Biochemist: The target is a bacterial thioredoxin, with this sequence: MIQLESEQQFKDLKNDNTVFLFSANWCGDCRVIEPGLPELEEKYSQFKFVKVDRDEFIDLAIEHDIMGIPSFLVFQDGKQVGSYIGKERKTIEQIDTFLSQF

The starting design is an 86-residue minibinder: DITVAMIAVDVTRGIVRAKVLEGKEYKRIIKEKLDELKKNITRENAERIIGELINIFRNKGINSPLVIQEEGDHVTFFVRFYRKHQ

Folding the sequences together gives this model.
Amino acid sequence: MIQLESEQQFKDLKNDNTVFLFSANWCGDCRVIEPGLPELEEKYSQFKFVKVDRDEFIDLAIEHDIMGIPSFLVFQDGKQVGSYIGKERKTIEQIDTFLSQF
Amino acid sequence: DITVAMIAVDVTRGIVRAKVLEGKEYKRIIKEKLDELKKNITRENAERIIGELINIFRNKGINSPLVIQEEGDHVTFFVRFYRKHQ
């Protein structure tokens, strides 16, 4: 999974079909889903998957109401079409169901 | 709903960020409290300062959902101040 390197990159990727994962290395619930993410990336290969370090990019997190992690934002055709935000643990099955609606 | 401001605190990394979208007085109040927090960023001080802001804005009719996320030594606070459209 590509890691975000700048706010400009985020702005550019919003114009693509992109799934942003807001995460942090200290986050246990974020680590729990990591083994299953490659399978989701393959299943939803119409999207680029981009990891955003919530602590490094805290201003982006503020702008997009990322009030907990792990959280997902989905952009399609240059528009935000969905979000799955919160600190509650998310399972791969729940994330799959969320992504399937796009 | 109309977002007035958002505040994020990462106690472990010593990060305090705010974005104020409306109100010069709200911006001043937030700045004063967060400047105080920046002098000594601890979990206890973050709880106290954010709680004071929540109380101040509640008295002005502003809703303040707060999310605290903890794991090990990591503690983050995220609060959104908003009012209903009227």

Structural biologist: Every complex we discuss is a computed model, so structures and binding outcomes alike are predictions, not measurements.

Biochemist: The first round makes K19L, on the binder's second strand. What happens?

Structural biologist: Predicted affinity is about the same. Leucine keeps the lysine's contact with target I62 and adds one with E63, while binder R17 also reaches I62. Either side chain apparently offers enough hydrocarbon here, and the starting design stays.

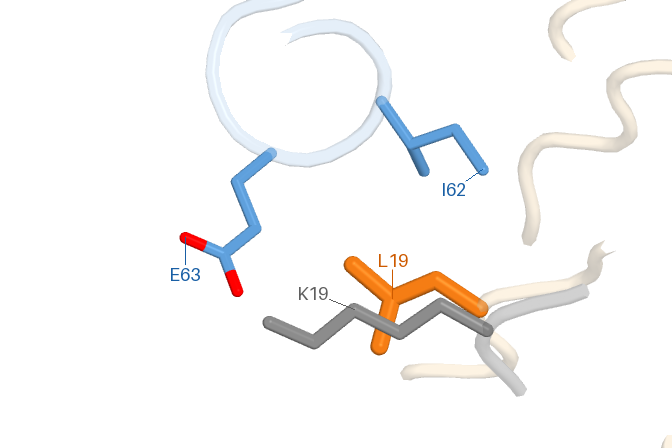
K19L beside target I62 and E63, with the old side chain in gray, the new one in orange and target residues in blue. Each close-up shows one of several predicted models, with close polar atoms joined by dashes; the discussion ignores those that don't recur across predictions.

Biochemist: What about A8Y, on the first strand?

Structural biologist: The design is predicted to bind far more tightly. Alanine touches target I58 and I62; tyrosine lies against I58 and hydrogen-bonds to D55. Elsewhere, binder T76 gains contact with target W26, while binder E71 loses target C27 and G28. The large ring probably fills space that alanine leaves empty, with its hydroxyl reaching polar neighbors. This becomes the best design so far.

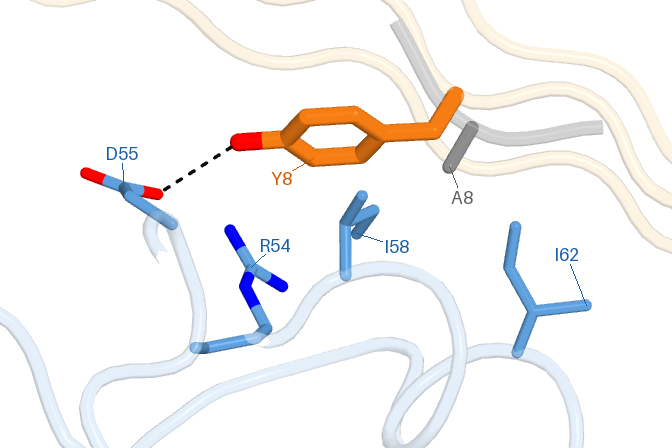
A8Y with target R54, D55, I58 and I62.

Biochemist: On that background, what does T76G do in the fourth strand?

Structural biologist: It brings a large predicted loss and is dropped. Threonine rests against target W26 and hydrogen-bonds to R54, whereas glycine makes no lasting contact. Binder H74 also loses its hydrogen bond to target W26. Besides removing a side chain, glycine may make the strand too flexible.

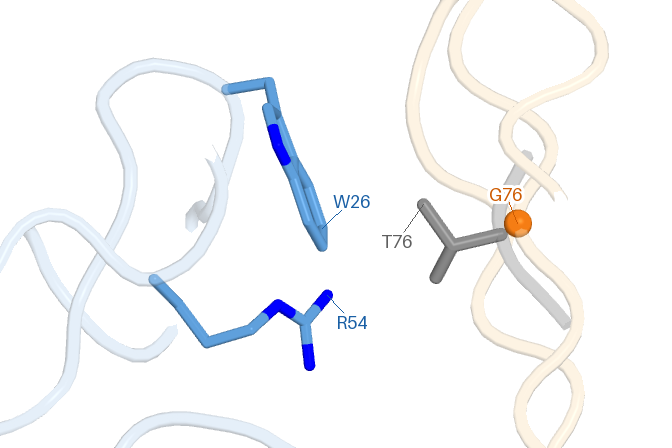
T76G with target W26 and R54.

Biochemist: Next come E71I on the third strand and F78V on the fourth. How do they fare?

Structural biologist: The modelled interface deteriorates sharply. Isoleucine touches target W26 and C27 but cannot keep glutamate's salt bridge to R31. Phenylalanine spans target I62, I66 and M67, of which valine reaches only M67. Uncovering that hydrophobic patch is a plausible cost, though the two effects can't be separated. Neither mutation is kept.

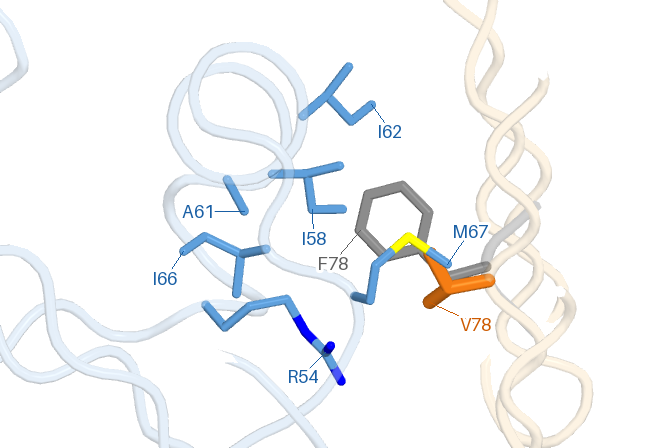
F78V with target residues including I62, I66 and M67.

Biochemist: And R13M, in a loop, with H74V on the fourth strand?

Structural biologist: Predicted affinity is lower, so both are set aside. Arginine forms a salt bridge with target D55, while methionine finds no stable partner. Valine still touches target W26 but lacks histidine's hydrogen bond to it, and binder T76 loses its hold on target W26 and R54. Both mutations remove a polar interaction, and either could matter.

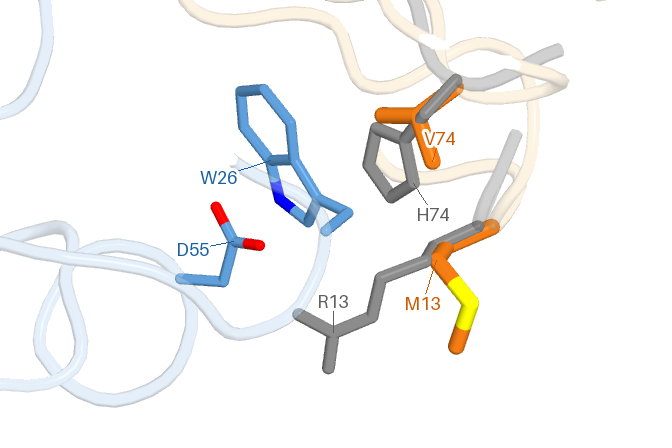
H74V and R13M with target W26 and D55.

Biochemist: What comes of Q69V, on the third strand?

Structural biologist: The design is predicted to bind far more weakly, and glutamine stays. It fits against target W26 and K87 and hydrogen-bonds to the backbone of target I69. With valine, the binder has no reliable placement, so there are no new contacts to read. I infer that a short, nonpolar side chain cannot replace that reach to the backbone.

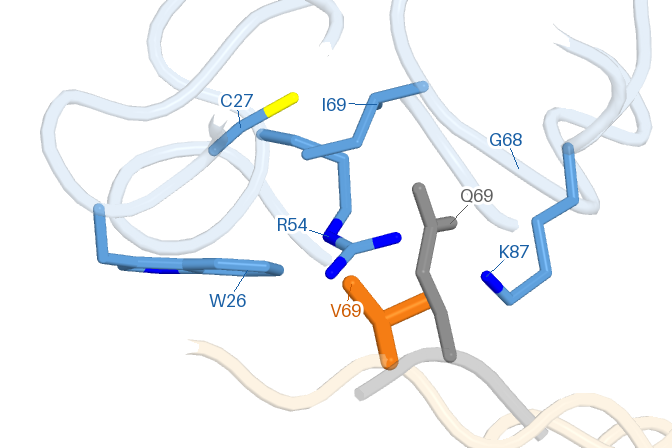
Q69V with target residues including W26, I69 and K87.

Biochemist: How does F78W turn out, on the fourth strand?

Structural biologist: It is a predicted loss and isn't retained. Tryptophan keeps phenylalanine's partners and adds target I58, A61 and D65, but the hydrogen bonds from binder Y8 to target D55 and from binder T76 to target R54 disappear. The bulkier ring may disturb its neighbors; touching more residues need not mean fitting better.

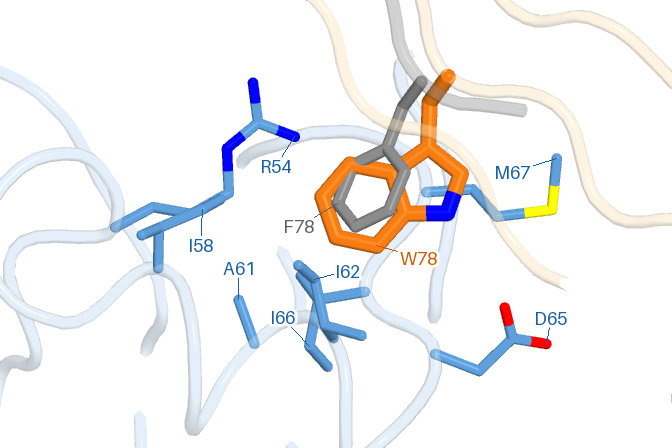
F78W with target residues including I58, A61, I62, D65, I66 and M67.

Biochemist: Suppose Q69I and F78Y go in together?

Structural biologist: Predicted affinity falls steeply, and the pair is discarded. The complex is too uncertain to assign contacts to either new residue. Isoleucine, like valine, cannot make glutamine's side-chain hydrogen bond to the target backbone, which makes it my suspect, but this round doesn't isolate it.

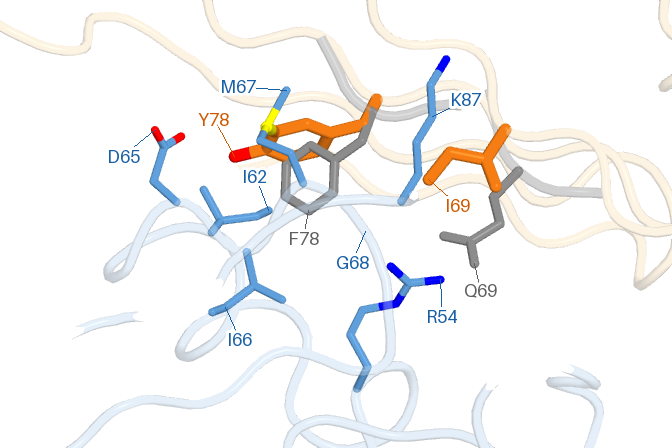
F78Y and Q69I with target residues including I62, I66, M67 and K87.

Biochemist: Back in the loop, what does R13H do?

Structural biologist: The design is predicted to bind worse, so arginine remains. Histidine loses the salt bridge to target D55 and makes no persistent contact. Binder M6 gains target M67, while binder T76 loses its bond to target R54. Histidine is shorter and mostly neutral, suggesting that this site prefers a long, positive side chain.

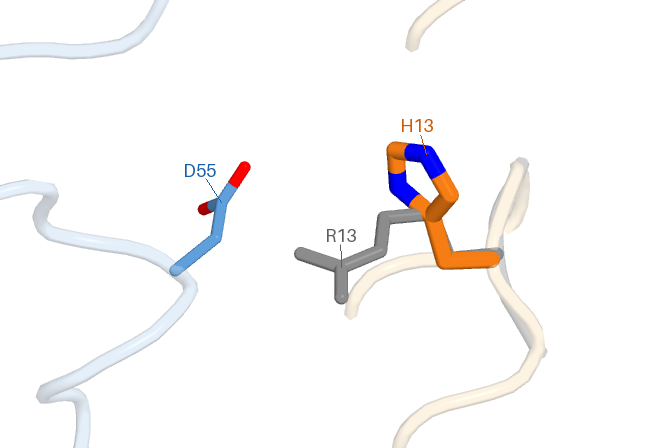
R13H with target D55.

Biochemist: What about V67K and E71D, both on the third strand?

Structural biologist: Together they give a large predicted loss, and neither carries forward. Beforehand, valine lies against target M67 and K87, and glutamate contacts target W26 and R31. Afterwards, the binder can't be positioned with confidence. A lysine beside target K87 could be repelled, but the aspartate's share is unknown.

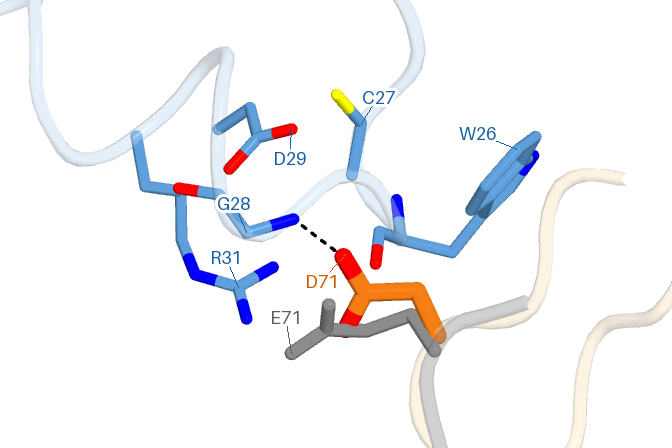
E71D with target W26, C27, G28, D29 and R31.

Biochemist: And M6V, on the first strand, combined with F78Y?

Structural biologist: Predicted binding is essentially unchanged, so the best design so far stands. Valine touches target I62 as methionine does. Tyrosine keeps target I66 and M67, trading I62 for a hydrogen bond to D65. Since tyrosine is tolerated here, Q69I looks the likelier cause of the earlier pair's predicted loss.

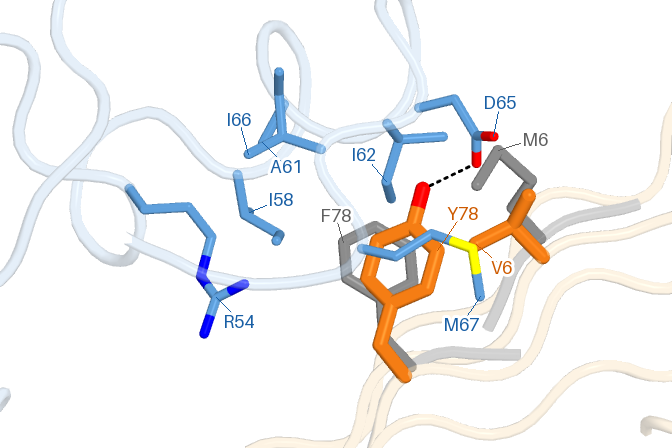
F78Y and M6V with target residues including I62, D65, I66 and M67.

Biochemist: This round pairs D10K on the first strand with I68E on the third. What is the result?

Structural biologist: Predicted affinity is far lower, and both are dropped. Binder D10 sits near the like-charged target D55, so reversing its charge looks attractive on paper. Binder I68 makes a backbone hydrogen bond to target K87, and glutamate might unsettle that stretch of strand. But no dependable arrangement emerges, so the contacts can't explain the result.

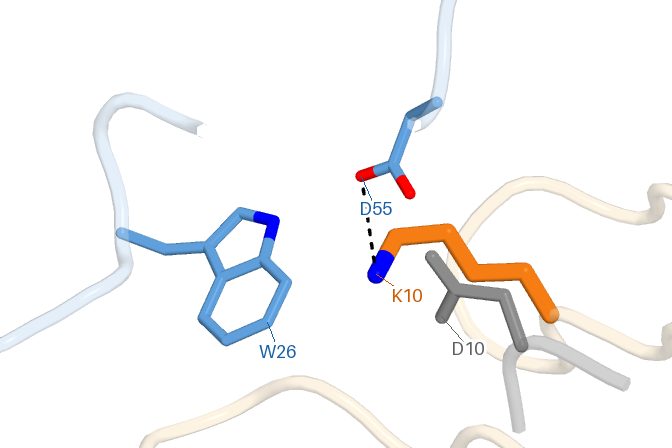
D10K with target W26 and D55.

Biochemist: How about R13K together with E71D?

Structural biologist: The modelled interface improves, making this the best design so far. Lysine preserves the salt bridge to target D55. Aspartate stays against target W26 and exchanges the R31 salt bridge for a hydrogen bond to the G28 backbone. The shorter acid may suit that spot, though neither mutation can take sole credit. Binder Y8 and T76 lose their hydrogen bonds to target D55 and R54, respectively, so those bonds seem dispensable.

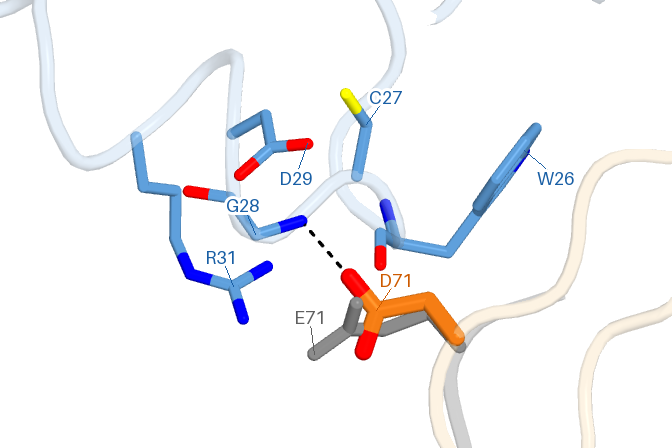
E71D with target W26, C27, G28, D29 and R31.

Biochemist: From there, what do Y8W and F78A do?

Structural biologist: The design is predicted to bind much worse, so it isn't kept. Tryptophan touches target R54 and I58, just as tyrosine does. Alanine, however, gives up target I62 and I66 and retains only M67. That points toward the missing phenyl ring, without clearing the tryptophan.

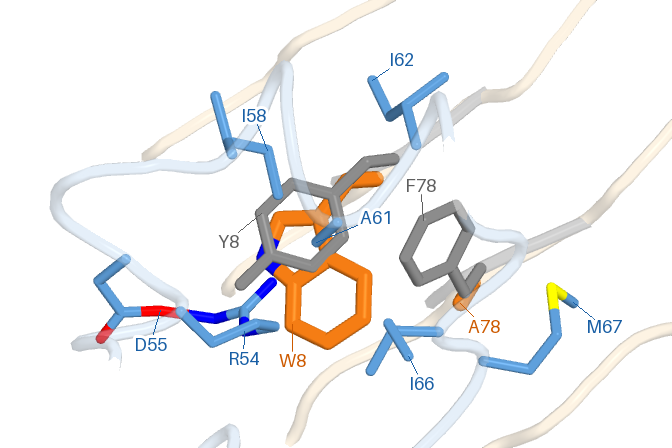
Y8W and F78A with target residues including R54, I58, I62, I66 and M67.

Biochemist: And Q69K with T76D, on the third and fourth strands?

Structural biologist: Predicted affinity drops, and both are left behind. Lysine keeps contact with target W26 and the I69 backbone, adding a salt bridge to D29 and a hydrogen bond to the K87 backbone. Aspartate pairs with target R54 but loses threonine's contact with W26, and binder H74 loses its hydrogen bond to that tryptophan. The new salt bridges may not repay those losses and the cost of stripping water from the charges.

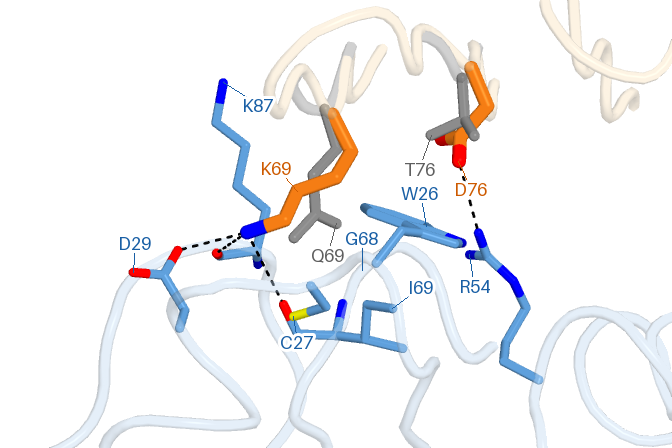
Q69K and T76D with target residues including W26, D29, R54, I69 and K87.

Biochemist: What does K38E change, in the binder's first helix?

Structural biologist: Predicted affinity holds about level. Neither residue makes a sustained contact with the target, which probably explains why reversing the charge matters so little. The lysine stays.

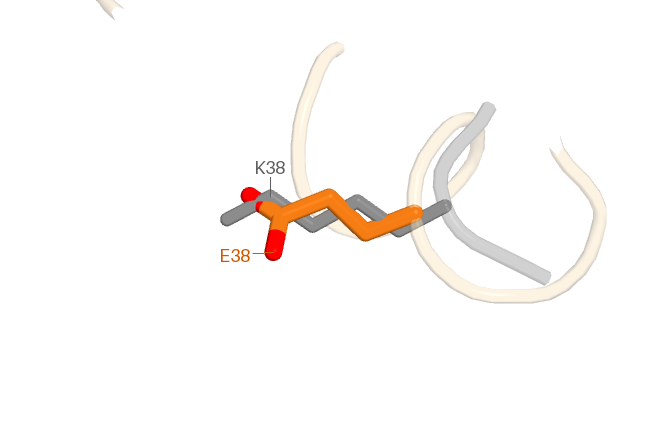
K38E, with no target residue near enough to be drawn.

Biochemist: What happens with M6K on the first strand and P65E on the third?

Structural biologist: There is a large predicted gain, and both join the best design so far. Methionine simply touches target I62 and D65. Lysine still lies along I62, but also forms a salt bridge with D65 and hydrogen-bonds to the backbone of I62 and E63, at the end of a target helix, where carbonyls tend to welcome positive charge. Glutamate settles against target M67, which proline only grazes, and removing proline may also help the strand. Binder Y8 gains a hydrogen bond to target R54 and contact with I62. Either mutation, or both, could be responsible.

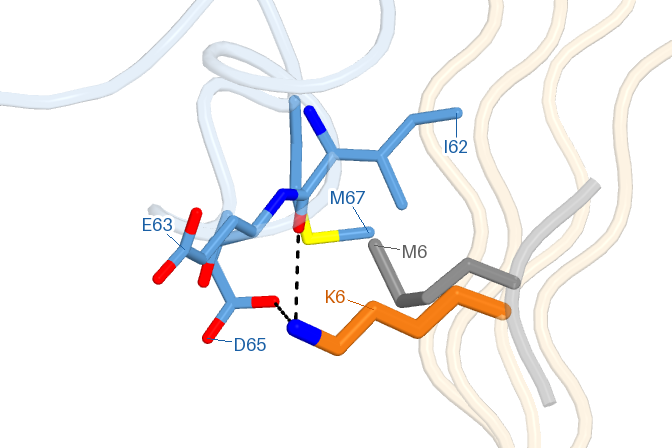
M6K with target I62, E63, D65 and M67.

Biochemist: And if Y8A and F78A are made together?

Structural biologist: The design is predicted to bind more weakly, so both rings stay. Alanine at binder position 8 still touches target I58 and I62 but loses R54. At position 78 it keeps only target M67, losing I62, D65 and I66. The small side chains presumably leave too much of this surface uncovered, though their separate costs are unknown.

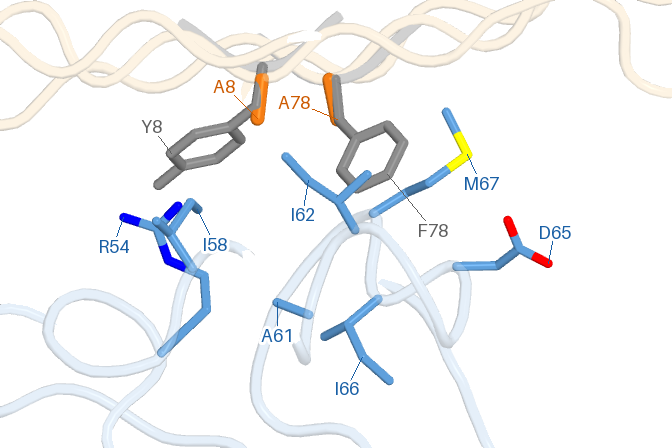
Y8A and F78A with target residues including R54, I58, I62, D65, I66 and M67.

Biochemist: Which design is best overall?

Structural biologist: The one carrying M6K, A8Y, R13K, P65E and E71D. It is predicted to bind far more tightly than the start, and its interface is modelled with confidence. Its sequence is: DITVAKIYVDVTKGIVRAKVLEGKEYKRIIKEKLDELKKNITRENAERIIGELINIFRNKGINSELVIQEDGDHVTFFVRFYRKHQ

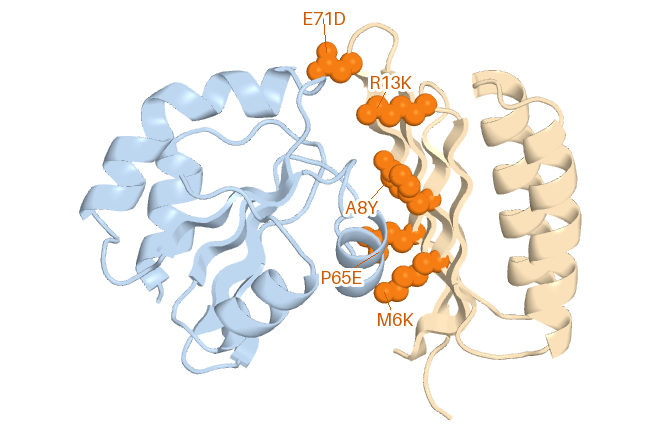
The whole final complex, with the target in pale blue, the binder in pale orange and side chains that differ from the start as orange spheres.

Biochemist: So what does this target want from a binder?

Structural biologist: The predictions favor aromatic cover for the target's hydrophobic I58, I62, I66 and M67, supplied by binder Y8 and F78. Size appears to matter at 78: tyrosine is tolerated in one pairing, tryptophan is disfavored, and so is every pair containing valine or alanine there.

Around that patch, they favor long, positive side chains, with binder K6 at target D65 and the neighboring backbone, and lysine or arginine at binder position 13 facing target D55. Binder E65 and V67 lie against target M67, and the backbone of binder I68 bonds to target K87. Target W26 is surrounded by binder Q69, D71, H74 and T76, the first two also hydrogen-bonding to the target backbone. The support for K6, K13, E65 and D71 comes from paired mutations.

The predictions argue against branched hydrophobic residues at binder position 69, glycine at 76 and uncharged residues at 13. They also caution against adding bulk or salt bridges at the expense of contacts that already fit.